User: A tryptophan on a helix stands out in this site on the polymerase beta nucleotidyltransferase domain-containing protein from an unclassified Comamonas. What lies around it?

The target sequence: MWGYARFTELGLLIQVAAQVKTDMTLINIQQLKEIGPEIRAMALTHGCINPRIFGSVASGSNMASSDIDIVIDALPGTSLLAIIRLEAALQERFQLPFQVLTAKSLPIAWRNKALATAVSI

The starting nanobody, numbered sequentially rather than by an antibody scheme: QVQLQESGGGLVQAGGSLRLSCAASGNTSSILAMGWYRQAPGKEREFVAGIMRDMIKYADSVKGRFTISRDNAKNTVYLQMNSLKPEDTAVYYCAAILRRTGQLYWGQGTQVTVSS

Model: That is the target's Trp110, which, along with Phe54 and Pro107, meets the binder's CDR2. CDR3 lies along the target's strand from Gln99 to Thr102 and reaches the helix bearing Ile83, Ile84 and Glu87. All structures and binding effects here are computed, not measured.

User: In the binder's CDR3, Arg100 lies against the target's Leu80, Ile83 and Ile84, forms a salt bridge with Glu87 and hydrogen-bonds to Thr102 through its backbone. Is predicted binding gained or reduced with isoleucine in place of Arg100?

Model: Gained, and this variant becomes the baseline. Isoleucine gives up the salt bridge and Leu80 but keeps Ile83, Ile84 and the backbone bond. A compact hydrocarbon probably suits that greasy helix face better than a flexible, charged chain.

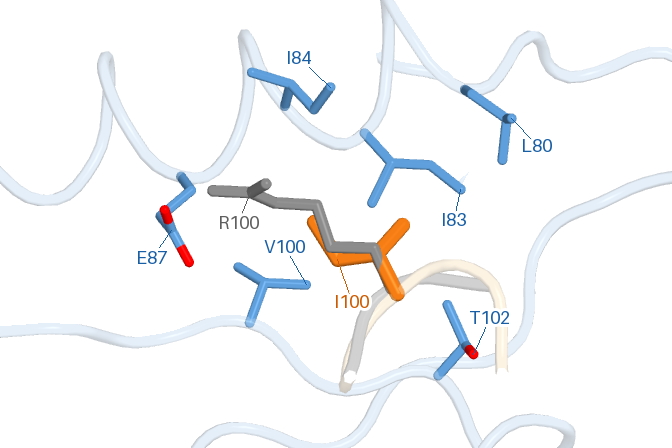
Isoleucine (orange) in place of Arg100 (gray), with target residues including Ile83, Ile84 and Glu87 in blue. Dashes in these pictures mark polar contacts in a single prediction; the description keeps to bonds found in a majority of the models.

User: Lys57, in the binder's CDR2, rests on the target's Ala109 and Trp110. What is your best estimate for tyrosine in place of Lys57: does it strengthen, weaken or preserve binding?

Model: It weakens binding, by this estimate, so lysine stays. Tyrosine meets the target's Trp110 and Lys113, and the binder's Phe47 also reaches Trp110, but the binder's Met55 loses both of those partners. The bulky ring seems to displace a useful neighbour.

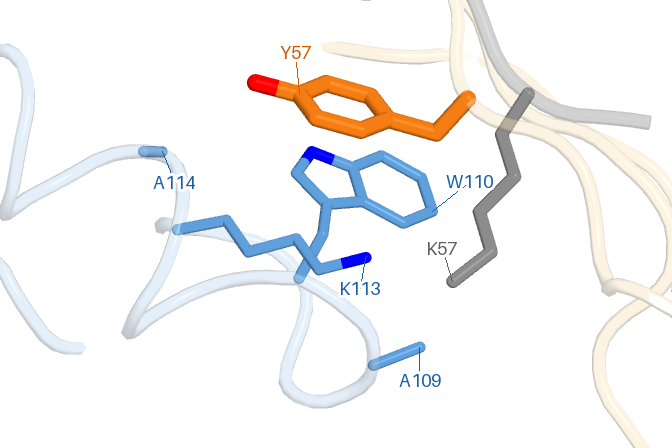
Tyrosine in place of Lys57, with the target's Ala109, Trp110 and Lys113.

User: The binder's Arg99, in CDR3, pairs with the target's Glu87, lies along Gln99, Val100 and Leu101, and hydrogen-bonds to Val100, Thr102 and Ser105. Good or bad for predicted binding: phenylalanine in place of Arg99?

Model: Very bad, and the edit is dropped. No reliable bound arrangement emerges, so there are no new contacts to read. Phenylalanine has neither the charge nor the side-chain hydrogen-bond donors of arginine, which may be the trouble.

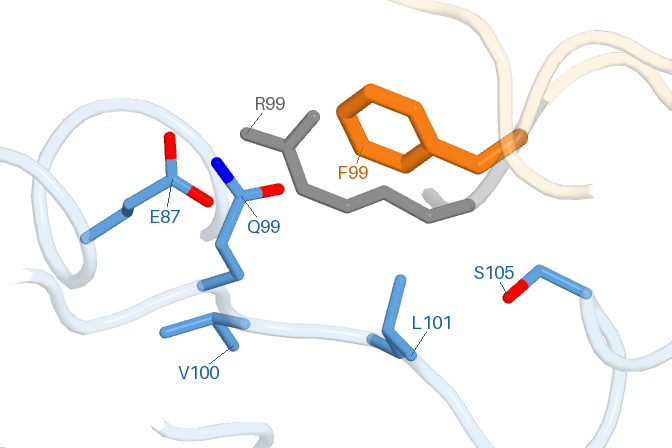
Phenylalanine in place of Arg99, with the target's Glu87, Val100 and Leu101.

User: Gly102, also in the binder's CDR3, only grazes the target's Ser105. Is the variant with arginine in place of Gly102 expected to bind more tightly than the baseline?

Model: No; predicted binding is weaker, and glycine stays. Arginine bonds to the backbone of the target's Lys104 and contacts Ser105, but sits near the like charge of Arg111. The binder's Arg99 and Ile100 lose their backbone bonds to the target's Thr102, and its Leu32 leaves Ser105. Repulsion and a shifted loop could both contribute.

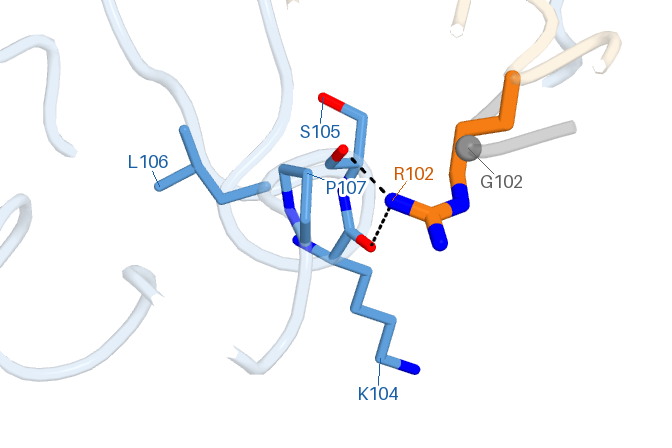
Arginine in place of Gly102, with the target's Lys104 and Ser105.

User: The binder's Asp54, in CDR2, just brushes the target's Ser59 and Ser61. Choose one label for histidine in place of Asp54: beneficial, detrimental or neutral.

Model: Neutral, as predicted, so the baseline stands. Histidine makes only glancing contact with the target's Ser56. This position is probably too peripheral for its charge to matter much.

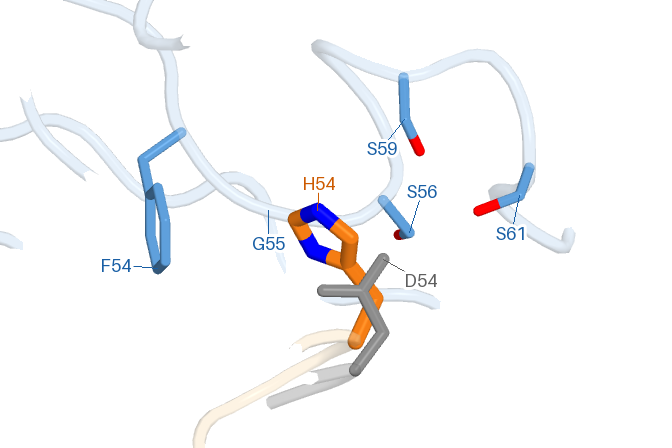
Histidine in place of Asp54, with the target's Ser56, Ser59 and Ser61.

User: In the binder's CDR1, Leu32 nestles against the target's Leu101, Ser105 and Leu106. With phenylalanine in place of Leu32, would you classify binding as increased, decreased or unchanged?

Model: Sharply decreased in the prediction, so leucine is kept. The complex cannot be modelled with confidence. Both side chains are hydrophobic, which suggests that shape matters and a rigid ring does not fit here.

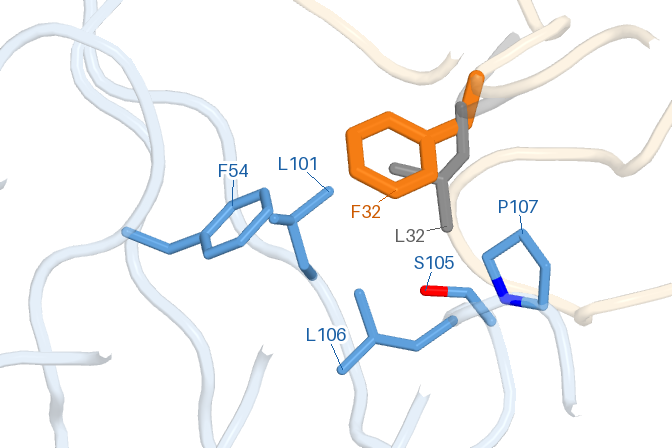
Phenylalanine in place of Leu32, with the target's Leu101, Ser105 and Leu106.

User: Back to the binder's Lys57, on the target's Ala109 and Trp110. Is binding gained or reduced with serine in place of Lys57?

Model: Neither; predicted binding is about the same, and the baseline keeps lysine. Serine loses Ala109 but still contacts Trp110. Lysine's length and charge appear dispensable, consistent with bulk being tyrosine's problem.

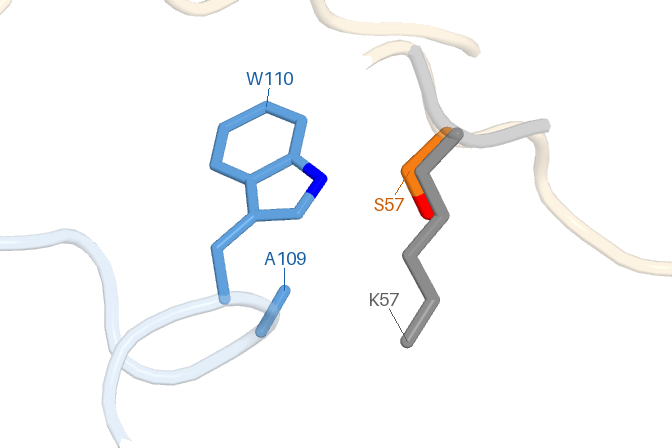
Serine in place of Lys57, with the target's Ala109 and Trp110.

User: The binder's Ala33, in CDR1, skims the target's Pro107 and Trp110. Could you estimate whether serine in place of Ala33 strengthens, weakens or preserves binding?

Model: It strengthens binding, by this estimate, and joins Ile100 in the baseline. Serine skims the same residues just as lightly, so the contacts do not explain the gain.

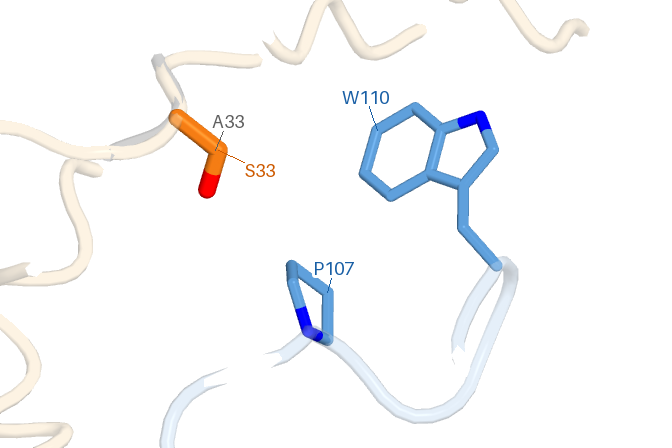
Serine in place of Ala33, with the target's Pro107 and Trp110.

User: Thr101, in the binder's CDR3, leans on the target's Leu80. Good or bad for binding: serine in place of Thr101?

Model: Good, according to the prediction, and it is carried forward too. Serine retains Leu80, while the backbones of the binder's Leu98, Ile100 and Gly102 gain hydrogen bonds to the target's Ser105. Removing threonine's methyl branch plausibly lets the loop settle around that serine.

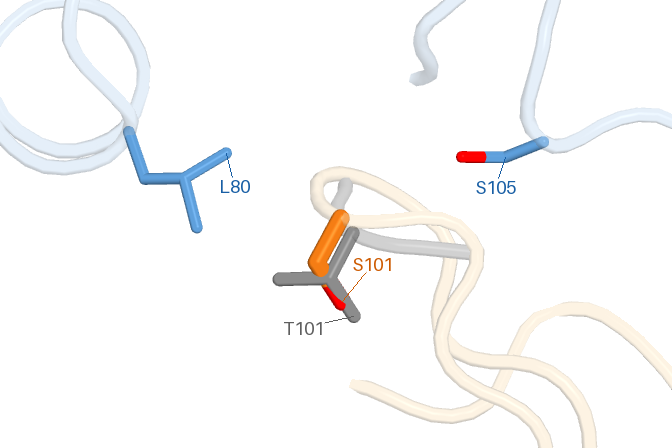
Serine in place of Thr101, with the target's Leu80 and Ser105.

User: Consider the binder's Arg99 again, paired with the target's Glu87 and bonded along the strand. Does asparagine in place of Arg99 give tighter modelled binding than the baseline?

Model: No; modelled binding is far weaker, and arginine stays. Again there is no trustworthy bound structure. Asparagine is polar but short and neutral, so polarity alone apparently cannot replace arginine's reach and charge.

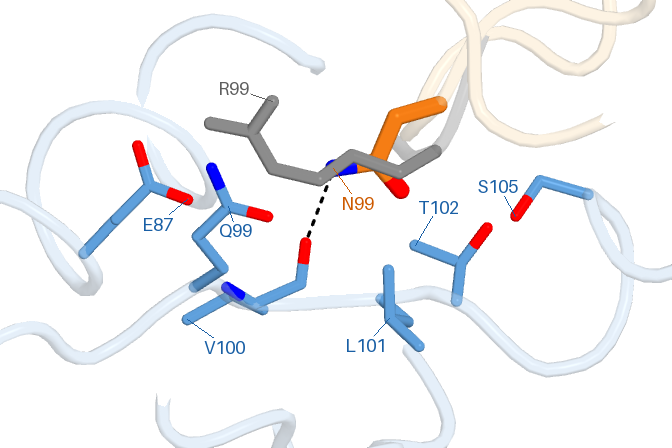
Asparagine in place of Arg99, with the target's Glu87, Val100 and Thr102.

User: The binder's Ile51, in CDR2, hardly reaches the target's Trp110. Which label fits lysine in place of Ile51: beneficial, detrimental or neutral?

Model: Neutral in the computation, and it is not adopted. Lysine is just as marginal a contact for Trp110, so this side chain probably contributes little to the interface.

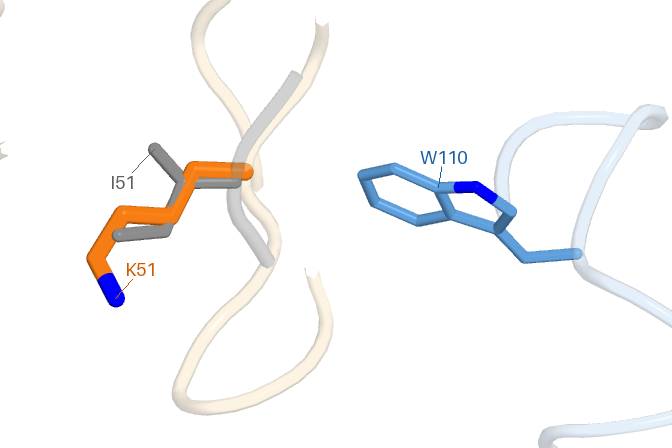
Lysine in place of Ile51, with the target's Trp110.

User: In the current baseline, the binder's Ser33 lightly touches the target's Pro107. Classify binding with threonine in place of Ser33 as increased, decreased or unchanged.

Model: Essentially unchanged, as modelled, so serine remains. Threonine presses more fully against the target's Pro107 and Trp110. There seems to be room for its methyl group, but the extra contact brings no predicted benefit.

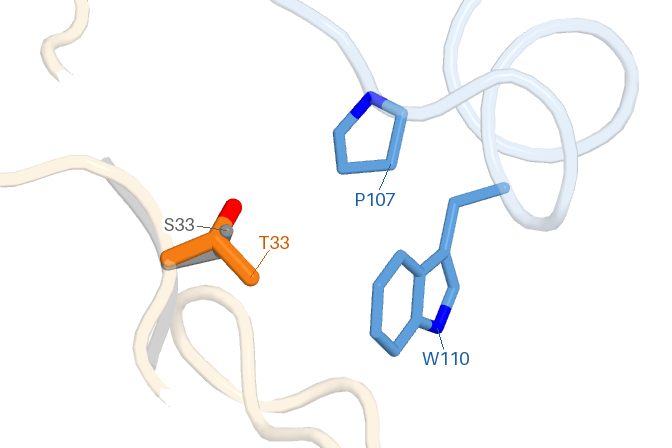
Threonine in place of Ser33, with the target's Pro107 and Trp110.

User: The binder's Asp54 still sits at the fringe of the target's Ser59 and Ser61. Is binding gained or reduced with glutamine in place of Asp54?

Model: Neither; the prediction hardly moves, and aspartate stays. Like histidine, glutamine merely grazes the target's Ser56, again suggesting a tolerant edge position.

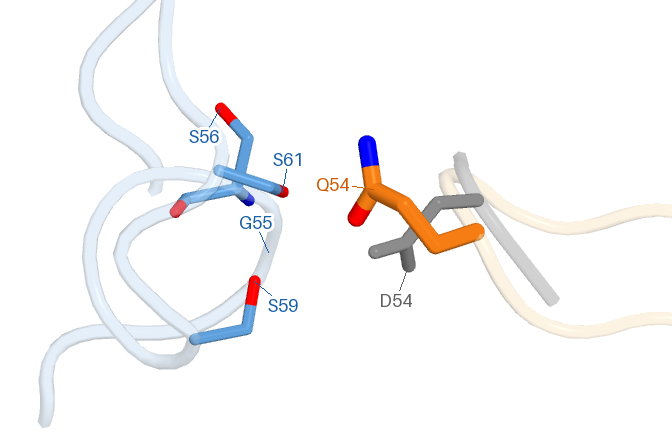
Glutamine in place of Asp54, with the target's Ser56, Ser59 and Ser61.

User: The binder's Leu32 sits against the target's Leu101, Ser105 and Leu106. By your best estimate, does methionine in place of Leu32 strengthen, weaken or preserve binding?

Model: It weakens binding greatly, by this estimate, and is set aside. Methionine touches the same residues, though the binder's Leu98 loses its backbone bond to the target's Ser105. That scarcely explains so large a drop. Taken with phenylalanine, it suggests that leucine's compact, branched shape matters.

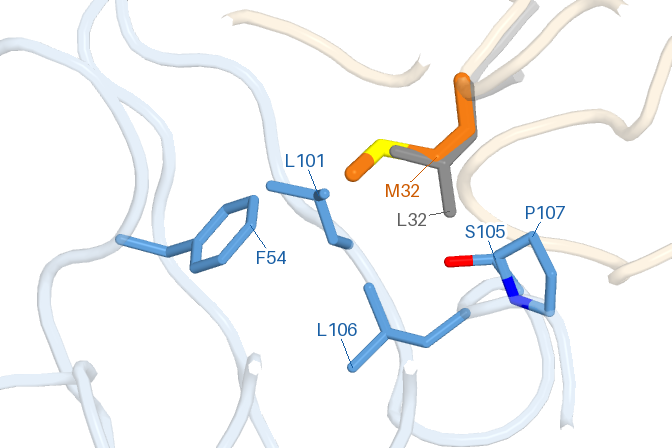
Methionine in place of Leu32, with the target's Leu101, Ser105 and Leu106.

User: Arg53, in the binder's CDR2, lies on the target's Phe54, forms a salt bridge with Asp69 and hydrogen-bonds to Gln99. Good or bad for binding: histidine in place of Arg53?

Model: Predicted to be very bad, so arginine is retained. Histidine keeps Phe54 and hydrogen-bonds to Asp69, but the salt bridge and the Gln99 bond disappear. The binder's Leu98, Ile100 and Gly102 also lose their bonds to the target's Ser105. A shorter, mostly neutral side chain probably anchors CDR2 poorly, with effects reaching CDR3.

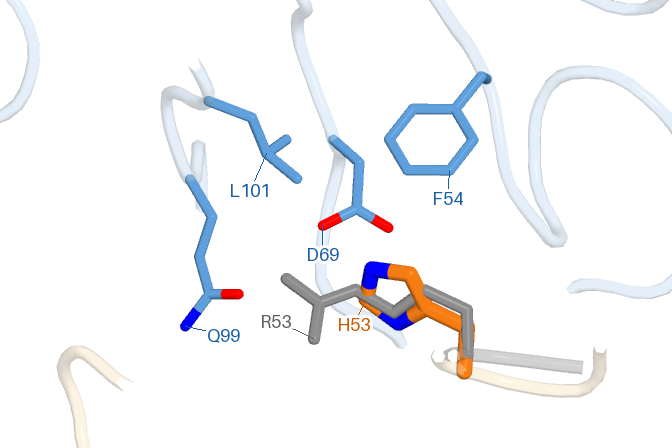
Histidine in place of Arg53, with the target's Phe54, Asp69 and Gln99.

User: The binder's Arg99 has its salt bridge to the target's Glu87 and its bonds to Val100, Thr102 and Ser105. With tyrosine in place of Arg99, is the variant expected to bind more tightly than the baseline?

Model: No; expected binding is much weaker, and the baseline holds. Tyrosine follows the target's strand, hydrogen-bonds to Glu87 and keeps the Ser105 bond, but loses the salt bridge and the bonds to Val100 and Thr102. The binder's Leu32 shifts from the target's Ser105 to Pro107, Ile100 shifts from Ile83 to Leu80, and Leu98 releases Ser105. A neutral hydroxyl seems a poor substitute for arginine's charged tip.

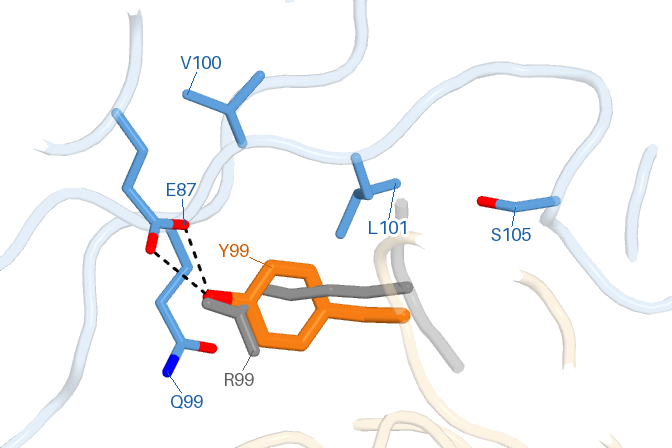
Tyrosine in place of Arg99, with the target's Glu87, Val100 and Ser105.

User: Which design is best overall?

Model: The one with isoleucine in place of Arg100, serine in place of Ala33 and serine in place of Thr101. It is predicted to bind far better than the start, with moderate confidence in the modelled interface.

Its sequence: QVQLQESGGGLVQAGGSLRLSCAASGNTSSILSMGWYRQAPGKEREFVAGIMRDMIKYADSVKGRFTISRDNAKNTVYLQMNSLKPEDTAVYYCAAILRISGQLYWGQGTQVTVSS

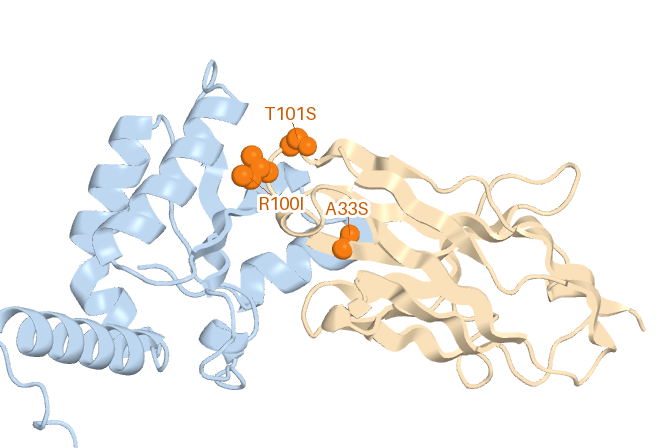
The whole final complex, with the target pale blue, the binder pale orange and the side chains that differ from the start as orange spheres.

User: What does this target want from a binder?

Model: The predictions favor arginines at binder positions 53 and 99, pairing with the target's Asp69 and Glu87, and leucine at 32 against the target's Leu101 and Leu106. In CDR3 they favor isoleucine at 100 on the target's Ile83 and Ile84, with serine at 101 and glycine at 102 in a loop whose backbone grips the target's Ser105. Binder position 33 does well with serine or threonine. The binder's Met52 and Met55 cover the target's Phe54 and Trp110, though no variant tests them, while positions 51 and 54 tolerate the edits tried.

The predictions argue against neutral replacements for either anchoring arginine, phenylalanine or methionine at binder position 32, a bulky ring at 57, and a long positive side chain at 102, near the target's Arg111.